Designing a minibinder against Haematococcus lacustris ethanolamine kinase

Our target is ethanolamine kinase from the alga Haematococcus lacustris, or possibly one domain of it. The site is largely helical and rich in aromatic and aliphatic side chains, and a three-helix minibinder of 69 residues lies against it. Every structure here, and the effect of every sequence change, is computed rather than measured.

The target sequence: MAEDAAVKEMGQPPGAESQDVPAVLSDAQLDKLCAEADLFALVSHTFWGIWALVQARYSPIDFDYLEYSAMRWREYHRRKPDTFTAAKQAFLPAA

The starting binder: MSESSRERVEKIRSKVSGFKQFLRELEEILEEHGTDEDAEFVSSLSSAMSSGDAEESVEAILDILDEYF

Computed backbone of the complex, before any changes:
Amino acid sequence: MAEDAAVKEMGQPPGAESQDVPAVLSDAQLDKLCAEADLFALVSHTFWGIWALVQARYSPIDFDYLEYSAMRWREYHRRKPDTFTAAKQAFLPAA
Amino acid sequence: MSESSRERVEKIRSKVSGFKQFLRELEEILEEHGTDEDAEFVSSLSSAMSSGDAEESVEAILDILDEYF
Repeated sequence: MAEDAAVKEMGQPPGAESQDVPAVLSDAQLDKLCAEADLFALVSHTFWGIWALVQARYSPIDFDYLEYSAMRWREYHRRKPDTFTAAKQAFLPAA
Repeated sequence: MSESSRERVEKIRSKVSGFKQFLRELEEILEEHGTDEDAEFVSSLSSAMSSGDAEESVEAILDILDEYF
């Protein structure tokens, strides 16, 4: 019954069941999704921070790339401890 | 609350394609103008974010960030 319904819905690839977003999310599933989203946002601060340092040296555009980079790296360091803790708790629960 | 979290996930998925294009351009810029360390850092994270297993992806990202910054 449930297996037949899942097969009929064929909207998801085989083997993605462990990565599926169910219709009703438990607290643990929500923690994983939020932790992953926050981790990707943390990574984006590093990418934009690095990008801006290169632009500060090589871009002809009149924009304060150094200040932009400083802002992104400051946010990275500000958010890193809580983001790491949440990701470890949600995905890597080890003593 | 759970609808808000689902919306966040959907927004992340829709932005990943545009973010992948940005990463390709960033890697090109770093290869020409960046340090080898910055280029390796970005490439390693891009690879980790492309992993099909969320737990494996998260673990790799945390390891890379801990190693570099």

Each mutant is made from the running best and compared with it, beginning with this design. Replaced residues are always the binder's, and the partners they touch are the target's.

Mutant 1. We begin with Asp53His, at a loop position without a steady partner, and Glu55Leu in helix 3, where the glutamate grazes target Phe91 and Leu92. Predicted affinity is greatly reduced. The binder cannot be placed reliably, so contacts offer no explanation.

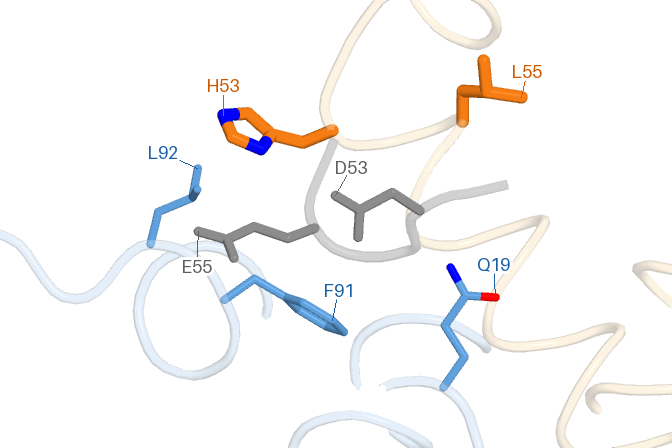
Glu55Leu and Asp53His, overlaid on the earlier pose near target Gln19, Phe91 and Leu92, with old side chains gray, new ones orange and target residues blue. In every panel, a dashed line is a polar contact in that particular model; the text goes by what most predictions agree on, which may be fewer bonds.

Mutant 2. Next come Phe22Tyr, Glu55Ala and Leu65Val. Phe22, in helix 1, rests against target Phe47, Trp48 and Trp51; in helix 3, Glu55 skims Phe91 and Leu92, and Leu65 meets Tyr76 and Phe84. In the modelling, these appear to compromise binding severely. No dependable pose emerges; a hydroxyl among the aromatics or the shorter valine might be responsible.

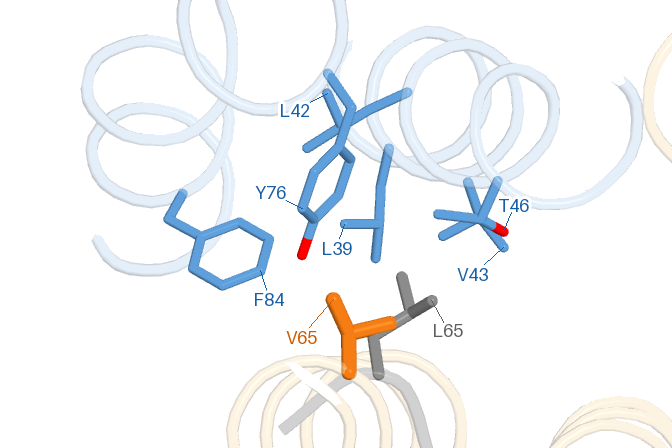
Leu65Val among target Leu39, Val43, Tyr76 and Phe84.

Mutant 3. Now take Leu23Met in helix 1 and Glu59Val in helix 3, whose original residues touch target Phe47 and Leu92 respectively. With both built in, the target is predicted to find the binder a tighter partner, and this becomes the running best. Both contacts persist, and binder Arg8 reaches Cys34. Valine plausibly suits a leucine neighbor better than glutamate does, though neither replacement is tested alone.

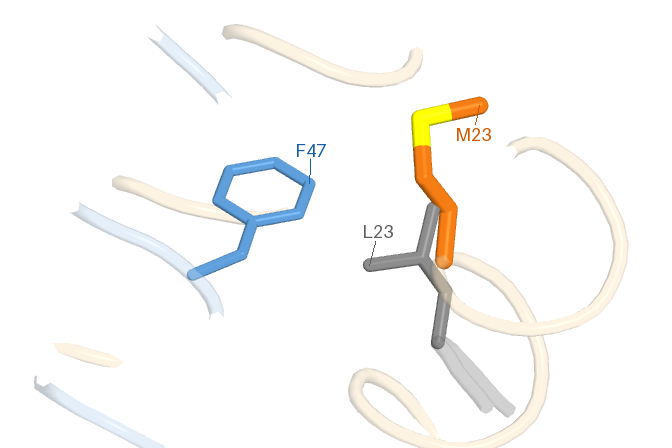
Leu23Met beside target Phe47.

Mutant 4. Here we have Leu45Glu, Glu55Leu and Asp66Ser. Leu45, in helix 2, covers target Val43 and Phe47, Glu55 brushes Phe91 and Leu92, and Asp66 touches Phe84 and forms a salt bridge with Lys80. Computed affinity falls steeply. The pose is uncertain, but burying a carboxylate at position 45 is a plausible cost.

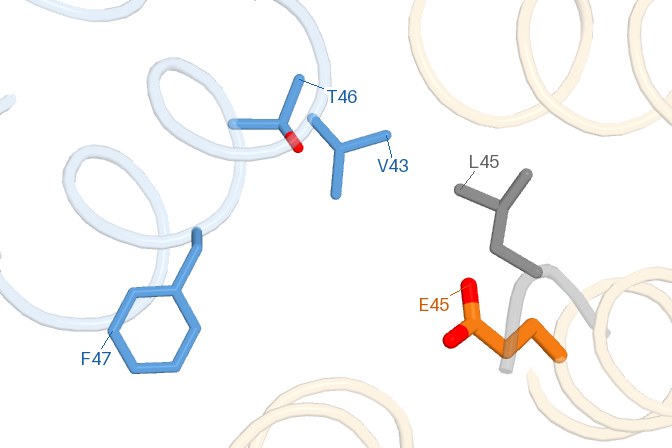
Leu45Glu with target Val43, Thr46 and Phe47.

Mutant 5. Consider Phe41Leu, Leu62Ala and Asp66Asn. Phe41, in helix 2, lies on target Thr46 and Ile50; in helix 3, Leu62 meets Leu39, Phe84 and Ala87, and Asp66 pairs with Lys80. Modelled binding appears badly compromised. Leu41 only grazes Ile50, while Ala62 and Asn66 retain just Phe84. Thinner packing and the missing salt bridge could both contribute.

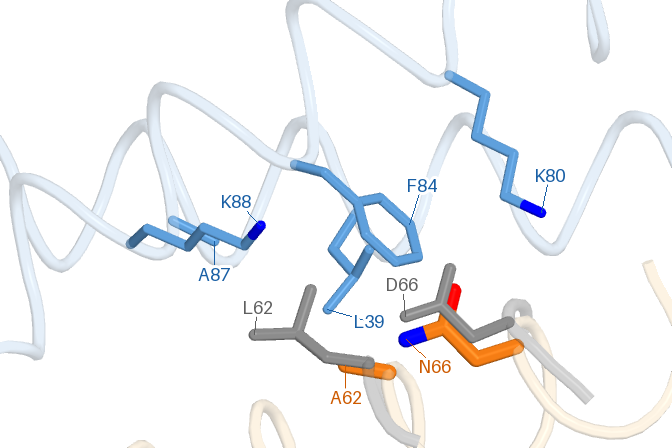
Leu62Ala and Asp66Asn near target Leu39, Lys80, Phe84 and Ala87.

Mutant 6. Along helix 1 come Phe19Leu, Leu26Tyr and Leu30Lys. Phe19 contacts target Val43, Ser44 and Phe47, Leu26 contacts Phe47 and Trp51, and Leu30 contacts Ile50. The target is expected to find this a looser partner. The binder shifts: Leu19 meets Phe40, Ser44 and Phe47, Tyr26 moves to Ile50, and Lys30 has no lasting partner. Bulk and charge may fit this nonpolar patch poorly.

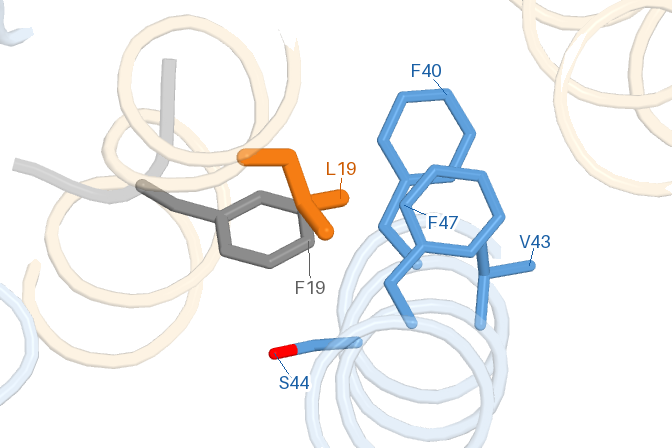
Phe19Leu against target Phe40, Val43, Ser44 and Phe47.

Mutant 7. Leu26Asn and Leu65Ile alter two leucines, the first on target Phe47 and Trp51, the second on Tyr76 and Phe84. Predicted affinity is reduced. The pose moves and contacts reshuffle, with Asn26 merely brushing Phe47 and Ile65 losing Tyr76. Leucine's shape and nonpolar surface probably suit these aromatic neighbors better.

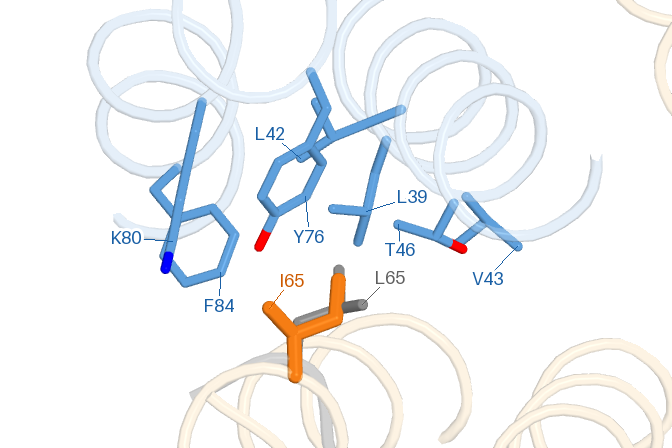
Leu65Ile among target Leu39, Tyr76, Lys80 and Phe84.

Mutant 8. Arg8Val, Lys15Tyr and Val16Tyr all fall in helix 1. Of the old residues, only Arg8 has a steady partner, target Cys34. In the calculation the set appears about neutral, and it is not kept. Tyr16 gains Phe40 and Tyr15 skims Ser44, but Val8 lets go of Cys34, so gains and losses may cancel.

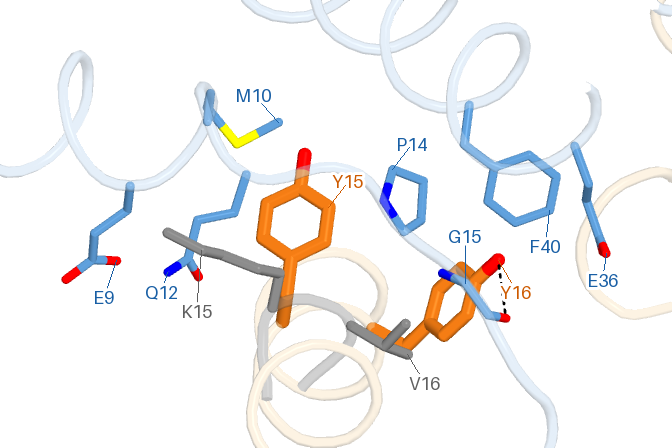
Lys15Tyr and Val16Tyr near target Glu9, Glu36 and Phe40.

Mutant 9. Ser14Gln in helix 1 and Ser46Val in helix 2 replace serines that make no consistent contact. The target is predicted to find this an essentially unchanged partner, so the running best stands. Val46 reaches Phe47, Gln14 stays free, and binder Arg8 loses Cys34. An added nonpolar contact need not bring a net gain.

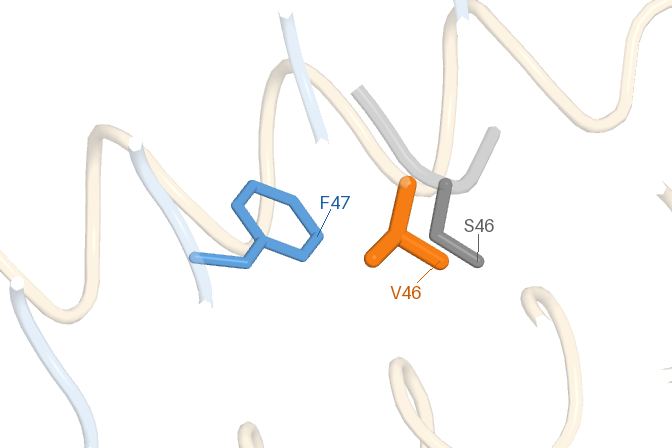
Ser46Val beside target Phe47.

Mutant 10. Now we pair Phe19Leu with Met23Ala. Both old residues touch target Phe47, and Phe19 also meets Val43 and Ser44. Computed affinity improves, giving a new running best. Leu19 keeps those partners and adds Phe40, while Ala23 still reaches Phe47. Binder Met49 trades Val43 for Phe47, Ser5 gains Leu25, and Arg8 loses Cys34. Smaller side chains may let the helices settle around Phe47, which suggests that mutant 6 suffered from its other replacements.

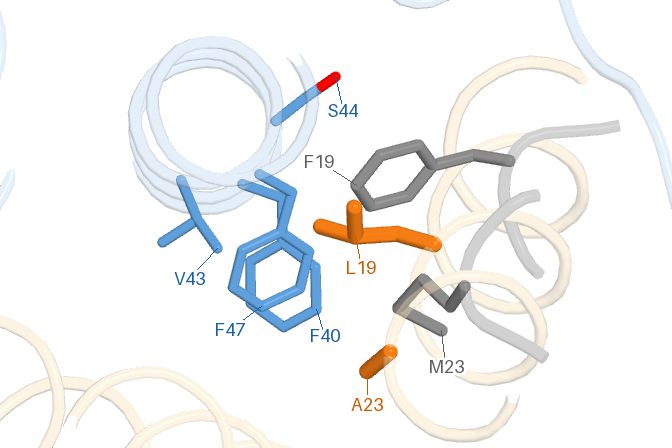
Phe19Leu and Met23Ala with target Phe40, Val43, Ser44 and Phe47.

Mutant 11. Staying in helix 1, we have Arg6Glu, Lys15Ile and Phe22Gly. Arg6 grazes target Gln19 and Asp20, Lys15 has no regular partner, and Phe22 sits against Phe47, Trp48 and Trp51. Modelled binding appears to suffer greatly. Ile15 brushes Phe40, while Glu6 and Gly22 hold nothing steadily. Glycine removes the aromatic packing and tends to destabilize helices, making it our main suspect.

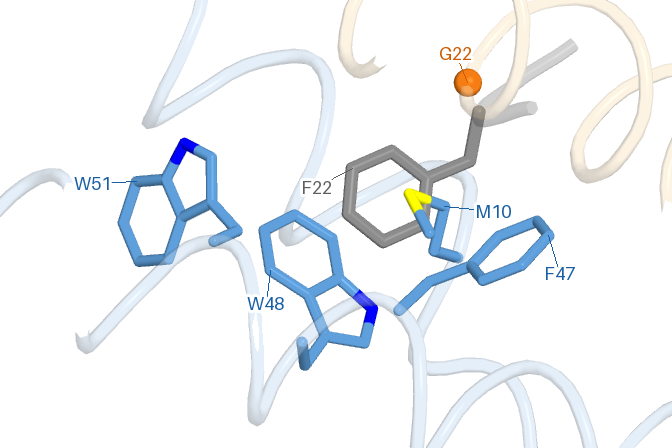
Phe22Gly facing target Phe47, Trp48 and Trp51.

Mutant 12. Ser14Gln returns, with Val16Lys. Ser14 lacks a stable contact, and Val16 now rests on target Phe40. The target is expected to find this a tighter partner, and both replacements carry forward. Lys16 keeps Phe40 and forms a salt bridge with Glu36, and binder Asp66 regains its bridge to Lys80. Since Gln14 remains free, lysine is the likelier contributor, offering a nonpolar stem and a charged tip.

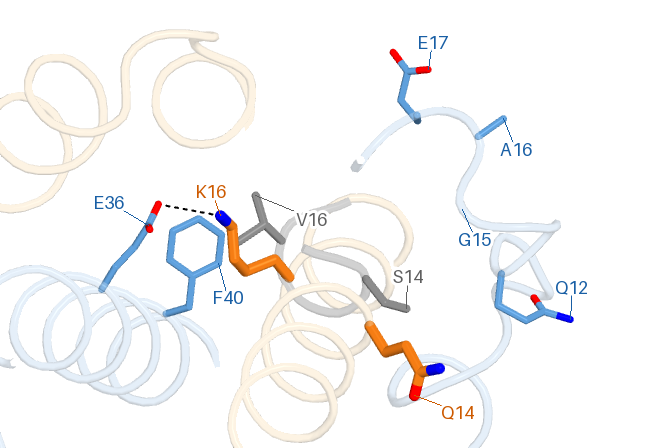
Val16Lys and Ser14Gln near target Glu17, Glu36 and Phe40.

Mutant 13. Met1Ser, at the binder's tip, joins Arg6Glu and Lys15Ile. None of the old residues now holds the target steadily. Predicted affinity improves, and this becomes the running best. Ile15 lies against Glu9, Glu6 grazes Val21, and Ser1 is free. The added packing may help, though we cannot divide the credit. The result also strengthens the case against Gly22 in mutant 11.

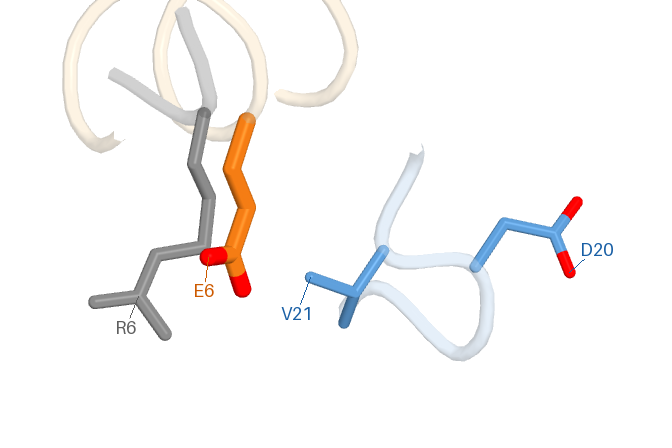
Arg6Glu beside target Asp20 and Val21.

Mutant 14. Take Ser5Gly and Ala23Met, in helix 1, where the serine touches target Leu25 and the alanine Phe47. By the calculation, the pair appears to compromise binding. Gly5 hardly reaches Leu25, and although Met23 touches Phe47, binder Met49 loses it. Crowding at that ring or a floppier helix could explain the drop.

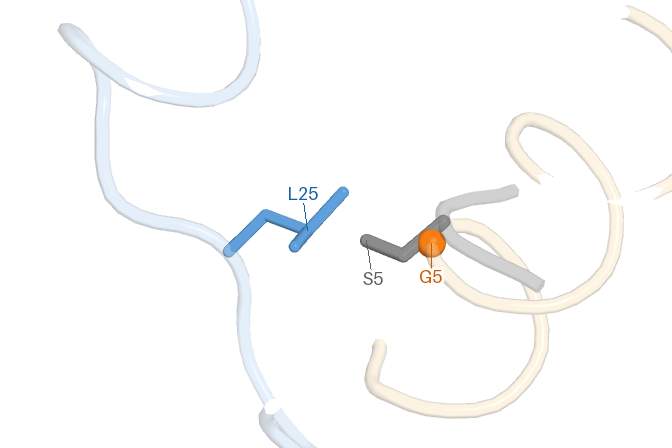
Ser5Gly beside target Leu25.

Mutant 15. Ala23Met now comes with Ile61Thr. Ala23 sits on target Phe47, and Ile61, in helix 3, on Leu39 and Phe40. The target is predicted to find this a far looser partner. Met23 keeps Phe47, but Thr61 loses Phe40, and binder Leu45 and Met49 lose Val43 and Phe47 respectively. The larger drop than in mutant 14 suggests that a small polar residue fits poorly at position 61.

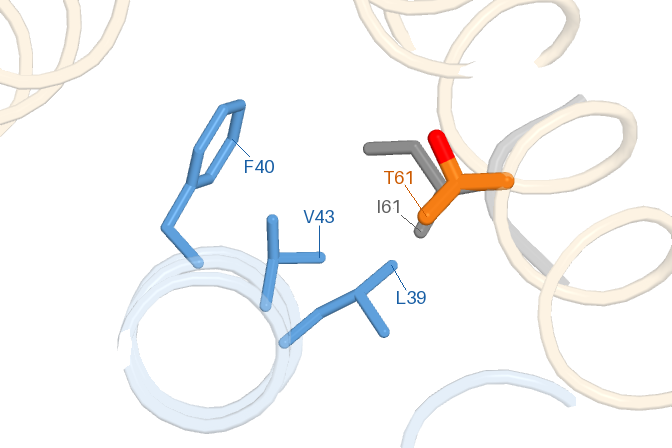
Ile61Thr with target Leu39, Phe40 and Val43.

Mutant 16. Next are Ile12Leu in helix 1 and Ala54Arg in helix 3. Ile12 contacts target Leu33 and Ala37, while Ala54 skims Glu36 and Phe91. Computed affinity is about unchanged, and neither is kept. Leu12 adds Glu36; Arg54 leans on Phe91 and forms a salt bridge with Glu36; binder Ser5 gains hydrogen bonds to the target backbone. Perhaps Glu36, already paired with binder Lys16, has little more to offer.

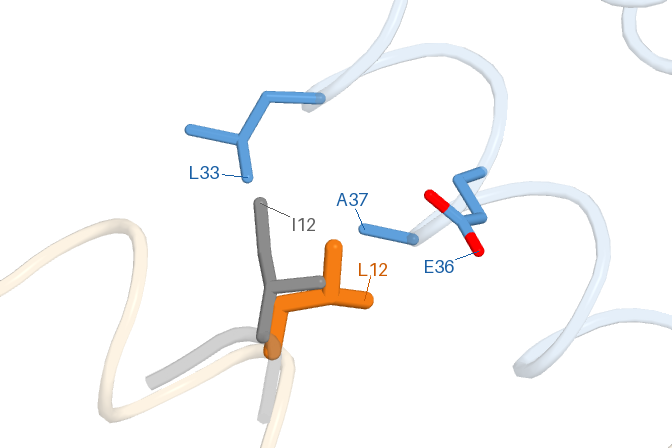
Ile12Leu against target Leu33, Glu36 and Ala37.

Mutant 17. In helix 1, Glu6Lys and Leu30Phe replace a glutamate that grazes target Val21 and a leucine resting on Ile50. Modelled binding appears to weaken. Phe30 spans Ile50 and Val54, and binder Ile12 and Ile15 gain Phe40, but Lys6 finds no partner and Lys16 parts from Glu36. Losing that salt bridge may outweigh the extra packing.

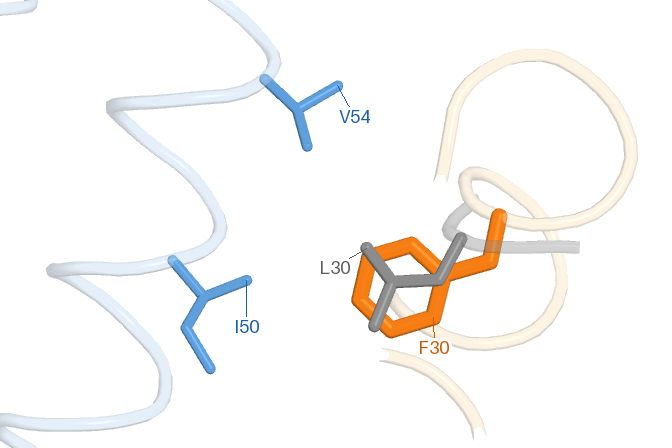
Leu30Phe beside target Ile50 and Val54.

The best design overall is mutant 13, predicted to bind far better than the start. Relative to that start, it carries Met1Ser, Arg6Glu, Ser14Gln, Lys15Ile, Val16Lys, Phe19Leu, Leu23Ala and Glu59Val.

Its sequence: SSESSEERVEKIRQIKSGLKQFARELEEILEEHGTDEDAEFVSSLSSAMSSGDAEESVVAILDILDEYF

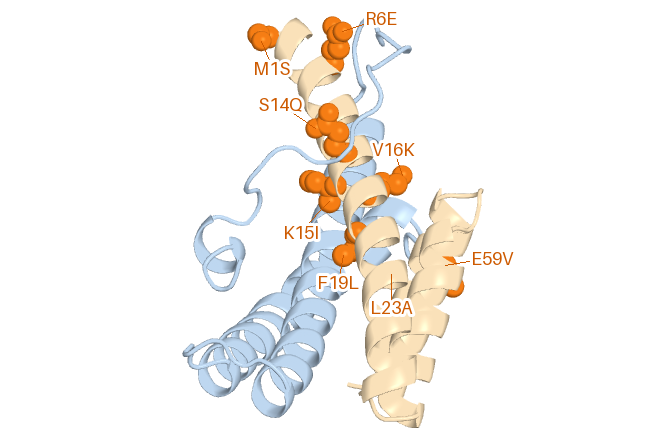
The whole final complex, with the target pale blue, the binder pale orange and side chains that differ from the start as orange spheres.

So what does this target want? The predictions favor a closely fitted nonpolar surface around target Phe40, Phe47, Ile50 and Trp51. On the binder, that means phenylalanine at 22 and 41, leucine at 19, 26, 30 and 45, and a small alanine at 23, which seems to leave room for Met49. Along helix 3, they favor Val59, Ile61, Leu62 and Leu65 against the surface formed by target Leu39, Phe40, Tyr76, Phe84 and Leu92. At the edges, they favor complementary charges, with binder Lys16 facing Glu36 and Asp66 near Lys80, and possibly isoleucine at 15.

Because the replacements come in groups, these preferences are inferences. With that caution, the predictions argue against polar or charged residues in the nonpolar core, against trimming binder Phe22, Leu62 or Leu65, and against returning methionine to position 23. Extra contacts alone do not reliably raise predicted affinity; each side chain also has to fit with those around it.